Designing a helical minibinder for a mycobacterial SCP2 domain

A surface that mixes greasy and polar groups poses a double problem: a binder has to cover the hydrocarbon while leaving every polar group either a partner or access to water. The site considered here, on an SCP2 domain-containing protein from Mycobacteriales, was such a surface, mostly helical, with methionine, leucine and isoleucine lying among threonines and lysines.

Target sequence: MLAFTDPTDLRKFVGGIFEKAYLDEKLGPKLTATGAVLLVSCHDPVCEVVLDMPNNKVYSSVAEGGVTPNATLRMSSEDANKFWQGKLNMTMALTKGTVKAEGQIMKVLKLVPSTKFLFPIYIQDLKDAGREDLIA

Starting binder sequence: SPIVDSLERQAKRLIKRMRKKERPTDEDVEEVQRLMAKLLKELWGTDSPKDKEILRKAVLAMDKVVGEMMDKKEAIEAAEN

The two are predicted to dock like this:
């Protein structure tokens, strides 16, 4: 089972990979330029993370950030984890409705192909945290 | 629907044009992604099973083209560095 086992896993691992993405010299400026404040809202378990791309910040919740998201992606925690391992095709999931997008999502979605280089880094982050249970 | 049929035709023409490009640019990828966005919005807004299938197939074909274009860009960058 590849679902996160604790709601804080989402902030730790998905939030963590975005913190590294913000530091990438090619991808970071593209993320900032989106103007997106992206809410990633998961179920099973219920959890969220907020990606404040203009400020290069990650929050564990909308309340923590004191920000208003202008884009939202909704999915299972299993799908969020699988995406960052290269095991979920985001476009297929969007066409099936297993991932739902709301708001000003287009500038964020256009960068999805550019995130491929982060997949092995995300997998290594799982290993470094002793979470081989989450590796597909 | 005539709107969905038109979007399908636009997608097919764009795919053909982009596959011919040896050196796709960021602007080329963005053009494909803009049409993908229109297709996705129609897909989310229709109750027609026929239109849903047309739109789903078009979105997936365009996604494959984006992947091909990104692979070409990566290969060119590697060869030129």
């Amino acid at each position: 089972m590849l679902a996160f086992t604790d709601p804080t896993d989402l902030r730790k691992f998905v939030g963590g990979i975005f913190e590294k993405a913000y530091l990438d010299e090619k991808l970071g400026p593209k993320l900032t330029a989106t103007g997106a404040v992206l809410l990633v809202s998961c179920h099973d378990p219920v959890c969220e993370v907020v990606l404040d791309m203009p400020n290069n910040k990650v929050y564990s919740s909308v309340a923590e950030g004191g920000v208003t998201p202008n884009a939202t992606l909704r999915m299972s925690s299993e799908d969020a984890n699988k995406f960052w391992q290269g095991k979920l095709n985001m476009t297929m999931a969007l066409t099936k409705g297993t991932v739902k997008a709301e708001g000003q999502i287009m500038k964020v979605l256009k960068l999805v192909p550019s995130t491929k280089f982060l997949f092995p880094i995300y997998i290594q982050d799982l290993k470094d945290a002793g979470r081989e249970d989450l590796i597909a | 629907s005539p709107i969905v049929d038109s979007l399908e035709r636009q997608a097919k023409r764009l795919i053909k044009r982009m596959r011919k490009k040896e050196r796709p640019t960021d602007e080329d990828v963005e053009e494909v992604q803009r049409l993908m966005a229109k297709l996705l919005k129609e897909l989310w807004g229709t109750d027609s099973p026929k239109d849903k299938e047309i739109l789903r197939k078009a979105v997936l074909a365009m996604d494959k083209v984006v992947g091909e274009m990104m692979d070409k860009k990566e290969a060119i960058e590697a060869a030129e560095n």

All structures and binding outcomes described here were computed, and none was measured.

The binder had 81 residues, so any higher residue number belongs to the target. From the binder's second helix, Glu30 and Gln33 met Lys110, Ala37 lay against Met106, Leu43 against Thr95, and Trp44 against Leu94 and Ala101. From its third helix, Arg56 and Val59 touched Thr95, Leu60 met Met92, Asp63 hydrogen-bonded to Asn89 and Thr91, Met70 rested on Pro113, and Glu77 paired with target Lys26. Each mutant was made from, and compared with, the best binder so far, called the template.

Glu30Ala, in the second helix, left predicted binding about the same. The glutamate had formed a salt bridge with target Lys110, and alanine made no lasting contact. The bridge apparently contributed little, as is common for ion pairs exposed to water. The template was kept.

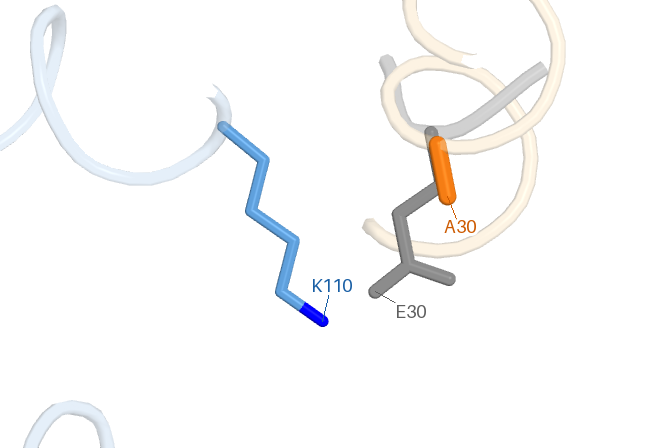
Glu30Ala beside target Lys110, with the old side chain in gray, the new one in orange and the target in blue. The close-ups each come from a single predicted structure, whose polar contacts are dashed; the text goes by what most predictions agree on, which may be fewer bonds.

Leu40Phe, further along that helix, was predicted to strengthen binding. Leucine had only grazed target Leu94 and Thr95, whereas phenylalanine settled against Leu94 and Met106, and binder Trp44 shifted from Leu94 to Ile105. The larger ring probably filled nonpolar space that leucine had left open. This mutant became the template.

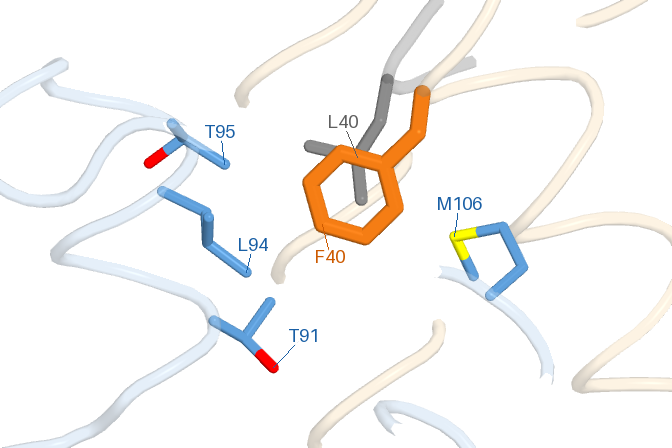
Leu40Phe among target Thr91, Leu94, Thr95 and Met106.

The triple mutant Gln33Met, Ala37Met and Asp63Asn underperformed badly in silico. Met33 still lay along target Lys110 but could not donate glutamine's hydrogen bond to its backbone. Met37 reached Leu109 as well as Met106, and Asn63 kept the hydrogen bond to Thr91 without the charge. Binder Phe40 also lost Met106, among other shifts. No single mutation could be blamed.

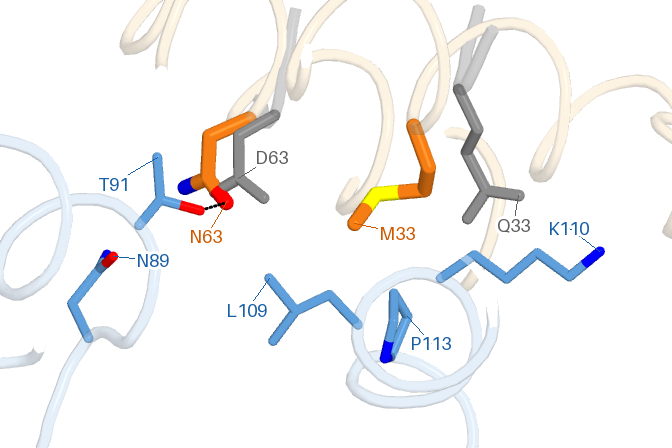
Gln33Met and Asp63Asn with target Asn89, Thr91, Leu109, Lys110 and Pro113.

Together, Ala37Leu, Leu43Asp and Asp71Glu were predicted to weaken binding greatly. The original residues had touched target Met106, Thr95 and, marginally from the third helix, Lys116. The mutant could not be placed reliably on the target, so crowding at position 37 and an unwelcome charge at 43 were only plausible explanations.

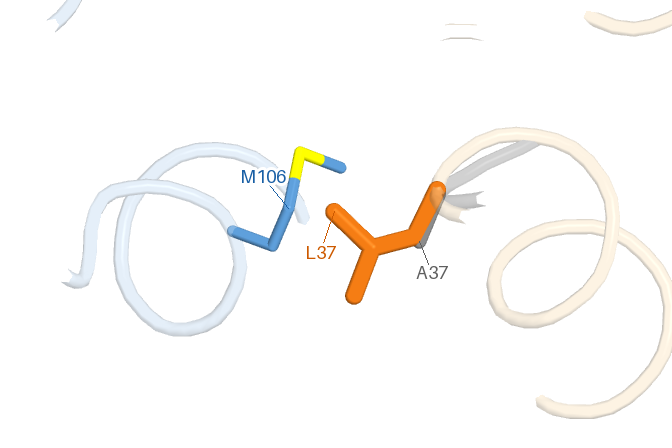
Ala37Leu near target Met106, with the mutant laid onto the template's pose.

A mutant combining Phe40Leu, Gly45Ala and Arg56Lys was predicted to bind worse. Leu40 kept target Met106 but gave up Leu94. Arg56 had lain against Thr95 and hydrogen-bonded to its backbone, while lysine hardly reached it. Position 45 had no stable contact in either form. Undoing the earlier gain at 40 was a likely cause, though the lysine may have contributed.

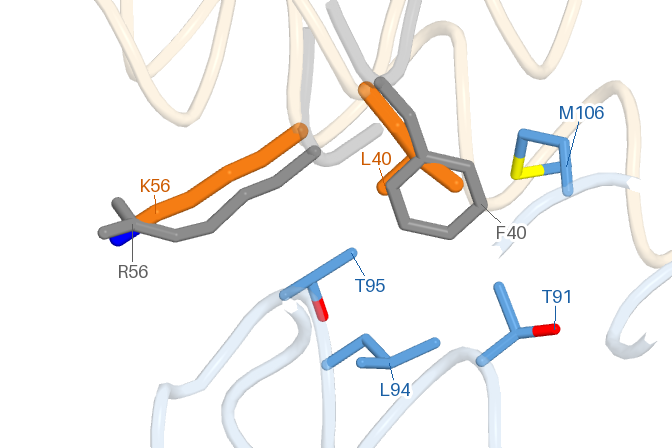
Phe40Leu and Arg56Lys with target Thr91, Leu94, Thr95 and Met106.

Leu60Tyr, in the third helix, underperformed the template by a wide margin in silico. Leucine had fitted against target Thr91 and Met92, and tyrosine met Met92 and Thr95 instead. Binder Arg56 lost its hydrogen bond to Thr95, although Asp63 gained one to Asn89. The long, rigid ring may have fitted poorly in a space suited to leucine.

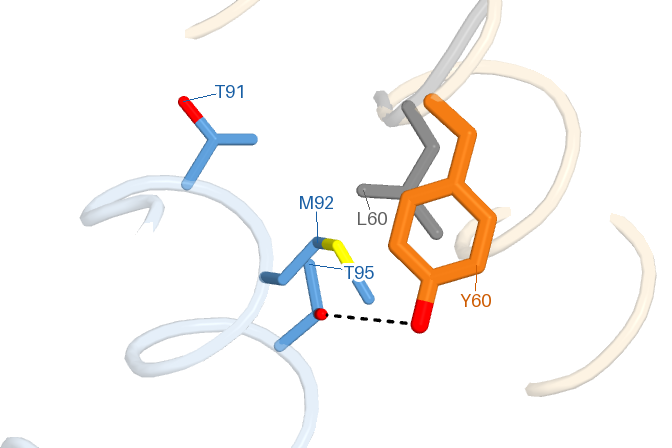
Leu60Tyr beside target Thr91, Met92 and Thr95.

Gln33Glu was predicted to weaken binding sharply, and no dependable bound structure emerged. Glutamate has nearly the shape of glutamine but lacks the amide NH2 that can donate a hydrogen bond to the backbone of target Lys110. That bond seemed to matter more than any attraction to the lysine's charge.

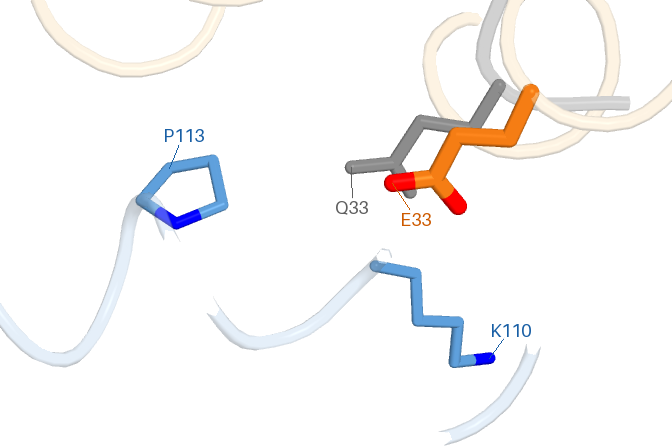
Gln33Glu with target Lys110 and Pro113.

With Asp63Ile, the design was predicted to bind far worse. The aspartate had both touched and hydrogen-bonded to target Thr91, and the mutant had no well-defined position on the target. Isoleucine presumably left the threonine without its polar partner.

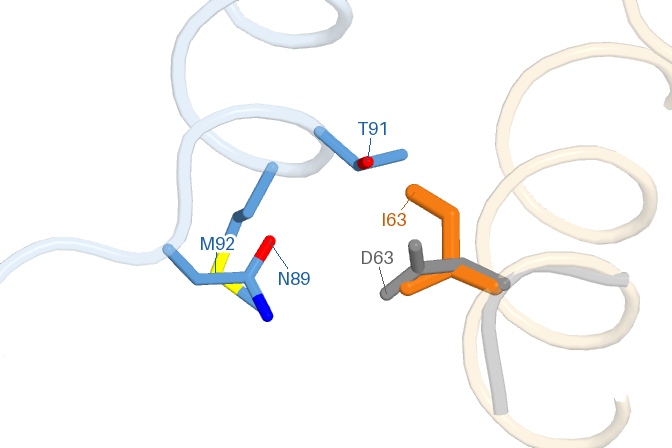
Asp63Ile, superimposed on the template's pose, near target Asn89, Thr91 and Met92.

Ala37Leu on its own greatly underperformed in silico. Leucine touched target Met106 as alanine had, but binder Phe40 lost Met106 and Arg56 no longer lay against Thr95. The added bulk appeared to disturb other contacts without earning a new one.

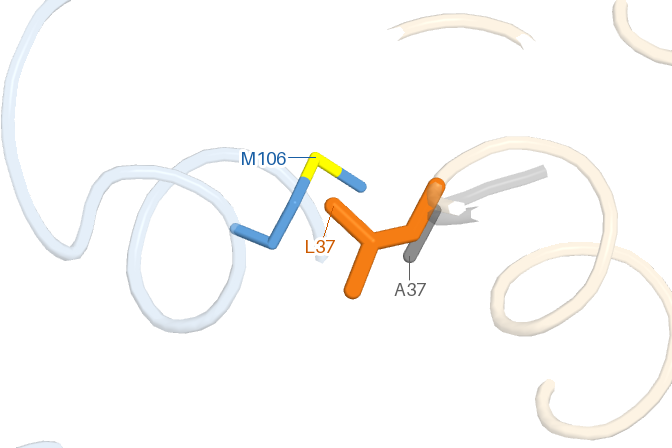
Ala37Leu beside target Met106.

The mutation Leu43Glu, late in the second helix, was predicted to weaken binding severely. Leucine had covered target Thr95, and the mutant gave no trustworthy complex. A carboxylate is costly to strip of water and was probably a poor cover for the threonine's methyl group.

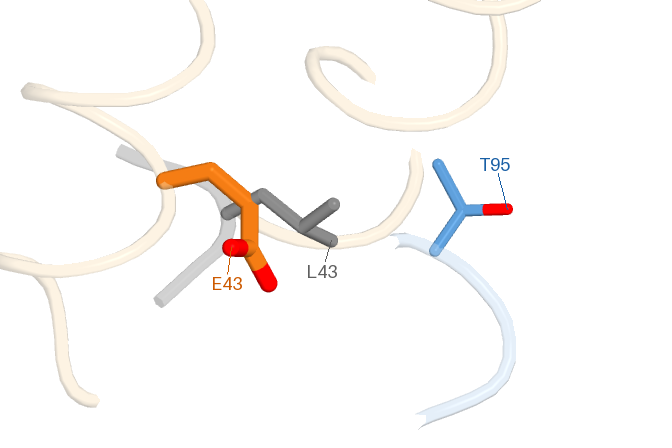
Leu43Glu beside target Thr95.

Leu43Ala was also predicted to bind far worse. Alanine fell short of target Thr95, while binder Trp44 lost Ile105 and Arg56 lost its backbone hydrogen bond. A new contact between Phe40 and Thr91 did not compensate. Since no charge was introduced, the result suggested that position 43 needed nonpolar bulk.

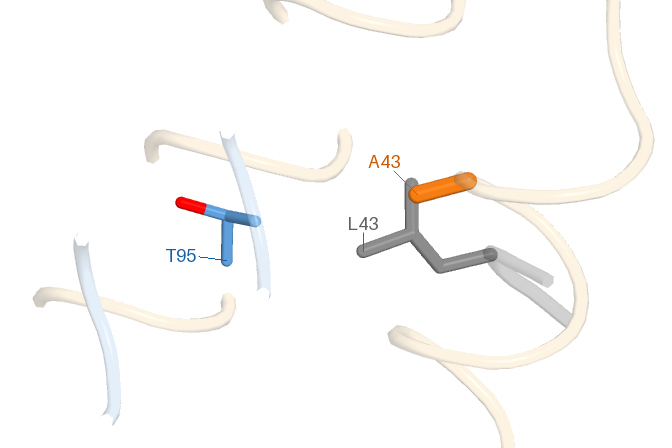
Leu43Ala beside target Thr95.

The combination of Asp5Asn, Glu30Asp and Leu39Ser outperformed the template in silico. Asp30 formed a salt bridge with target Lys110, which Glu30 had no longer held steadily in this template, while binder Arg56 lost its hydrogen bond to Thr95. Positions 5 and 39, in the first and second helices, had no lasting target contact before or after. The source of the gain was unclear, and all three mutations entered the template.

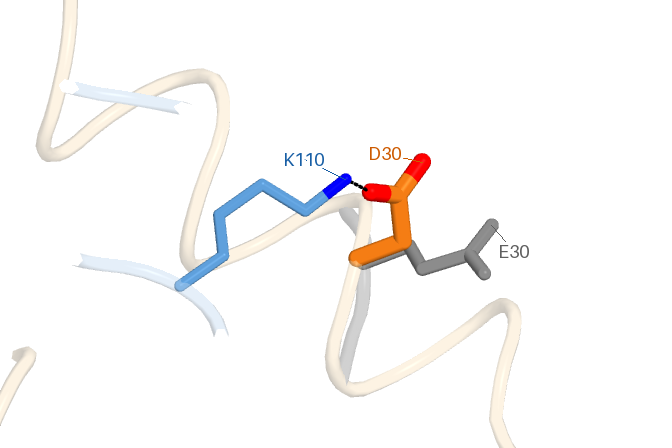
Glu30Asp beside target Lys110.

The reversion Asp30Glu made no appreciable difference to predicted binding. The salt bridge to target Lys110 disappeared, so it was unlikely to explain the preceding gain by itself. Asn5 or Ser39 may have acted indirectly, in a way the contacts did not reveal. The template retained Asp30.

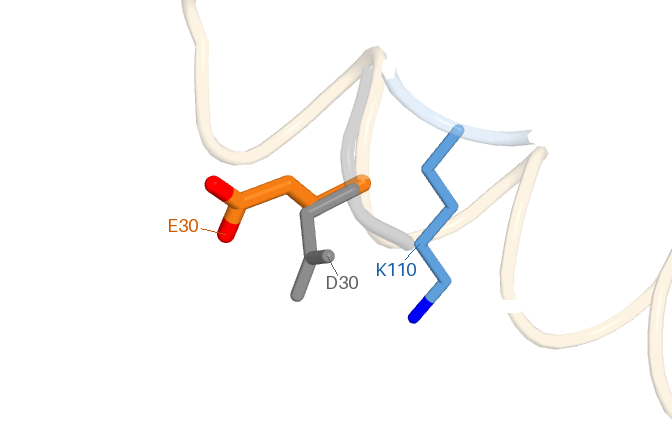
Asp30Glu beside target Lys110.

Ala37Trp was predicted to weaken binding. The indole kept target Met106 and added Leu109, but binder Trp44 lost Ile105. Once more a larger residue here seemed to unsettle a neighbour. The penalty was milder than leucine's on the earlier template, so it did not simply follow size.

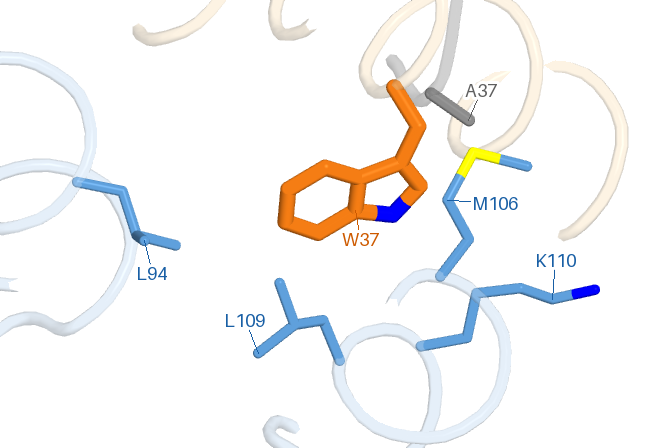
Ala37Trp among target Leu94, Met106, Leu109 and Lys110.

The Leu43Phe mutant was predicted to bind better. Phenylalanine lay against target Thr95 as leucine had, and in the binder's third helix Val59 gained contact with Thr91 and Asp63 a hydrogen bond to Asn89. A broader nonpolar face may have seated both helices better, consistent with the losses seen for alanine and glutamate. Phe43 was carried forward.

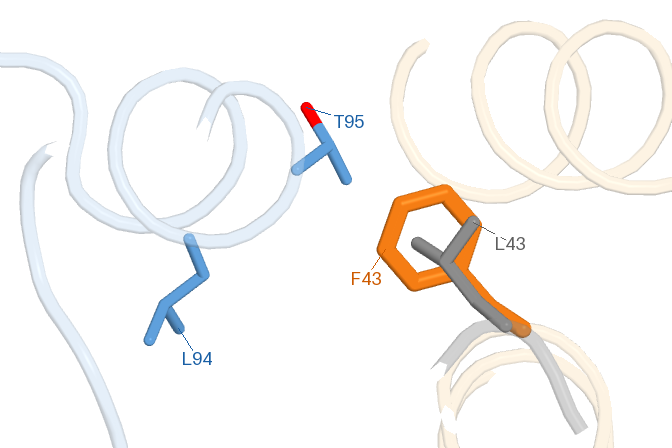
Leu43Phe with target Leu94 and Thr95.

Asp30Leu, Ala37Leu and Arg56Trp jointly underperformed by a large margin in silico. The template's residues had met target Lys110, Met106 and Thr95, respectively, but the mutant's placement was too uncertain to interpret. Ala37Leu had already been costly alone, so little could be concluded about the other two.

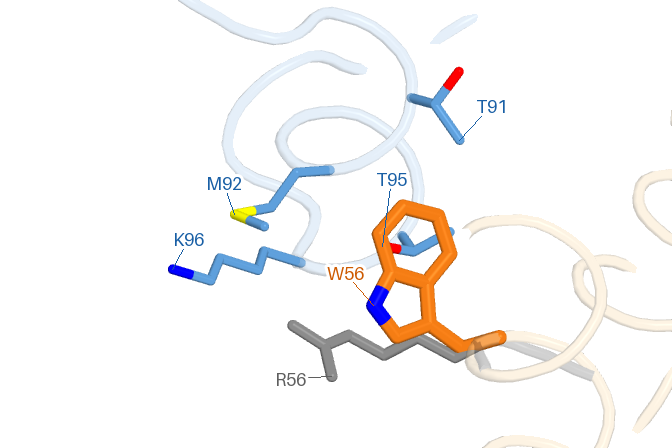
Arg56Trp, laid onto the template's pose, near target Thr91, Met92, Thr95 and Lys96.

Met36Ala, in the second helix, was predicted to weaken binding. Methionine had only brushed target Thr91, and alanine made no stable contact. So small a change explained the result poorly, though methionine may have supported neighbouring interface side chains.

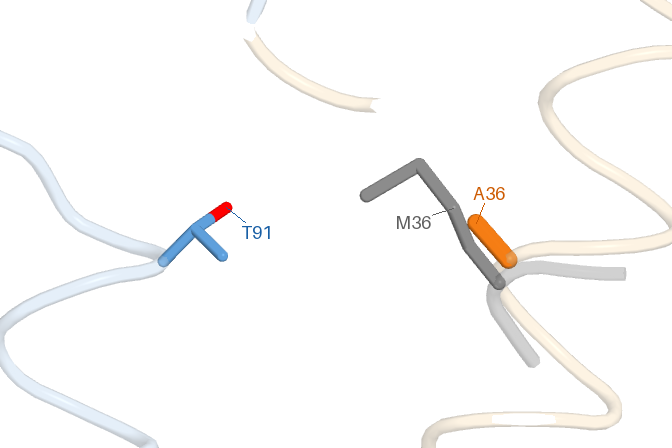
Met36Ala beside target Thr91.

A mutant carrying Gln33Ile, Ala37Glu and Asp63Glu was predicted to bind much worse. Ile33 touched target Lys110 without the backbone hydrogen bond, Glu37 put a charge against nonpolar Met106, and the longer Glu63 kept Asn89 but lost Thr91. Any of these could have contributed.

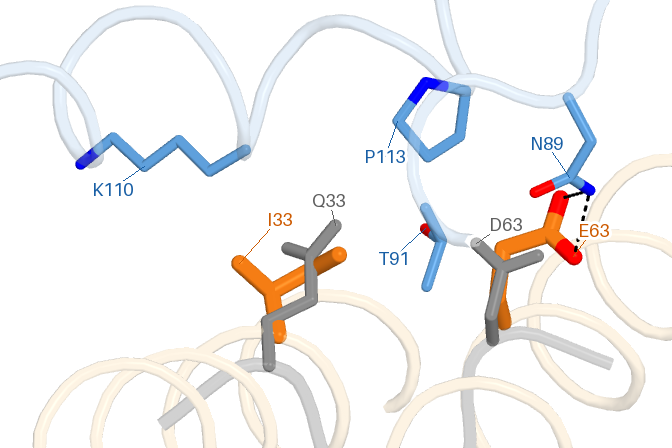
Asp63Glu and Gln33Ile with target Asn89, Thr91, Lys110 and Pro113.

Ala37Asn with Arg56Tyr and Met70Gln heavily underperformed in silico. The old side chains had rested on target Met106, Thr95 and Pro113, and no reliable complex was obtained for the new ones. Polar amides facing methionine and proline were plausible liabilities, but their effects could not be separated from the tyrosine's.

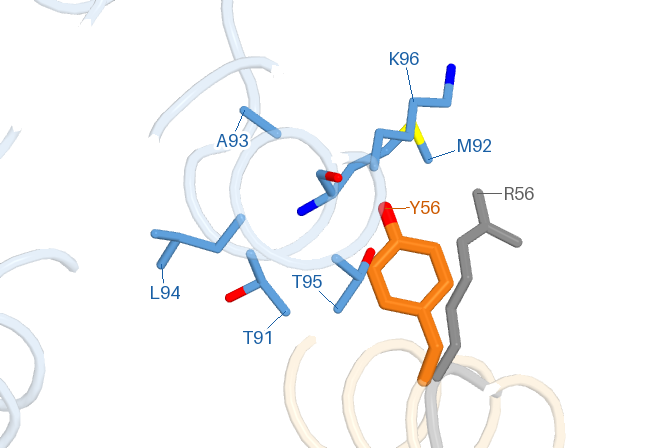
Arg56Tyr, superimposed on the template's pose, beside target residues Thr91 through Lys96.

The best design overall was therefore the template carrying Asp5Asn, Glu30Asp, Leu39Ser, Leu40Phe and Leu43Phe. It was predicted to bind far better than the starting design, with a confidently modelled interface.

Final binder sequence: SPIVNSLERQAKRLIKRMRKKERPTDEDVDEVQRLMAKSFKEFWGTDSPKDKEILRKAVLAMDKVVGEMMDKKEAIEAAEN

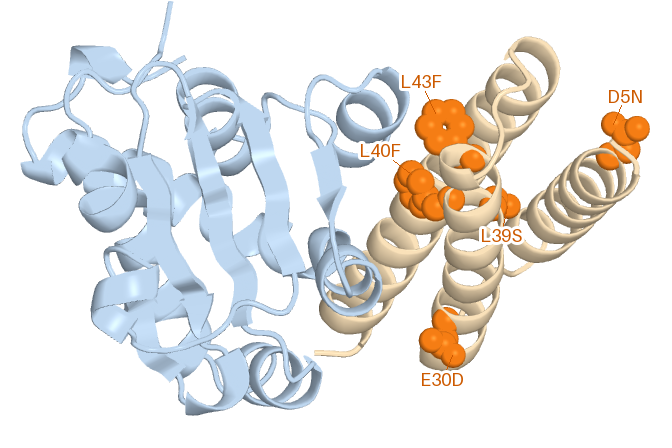
The final complex, with the target in pale blue, the binder in pale orange and the side chains that differ from the start as orange spheres.

The predictions favored an aromatic cluster on the binder's second helix: Phe40 against target Thr91, Leu94 and Met106, Phe43 over Thr95, and the unvaried Trp44 against Ala101, Ile105 and Met106. Around it they favored a small alanine at 37, leucine over tyrosine at 60, and methionine over alanine at 36. They also favored two specific polar groups, the Gln33 amide for the backbone of Lys110 and the Asp63 carboxylate for Asn89 and Thr91. Binder Arg56 and Met70 covered Thr95 and Pro113 but were never changed alone, and the salt bridge from position 30 appeared dispensable. The changes to avoid, by these predictions, were enlarging residue 37, shrinking or charging residue 43, and removing the hydrogen-bonding groups at 33 and 63.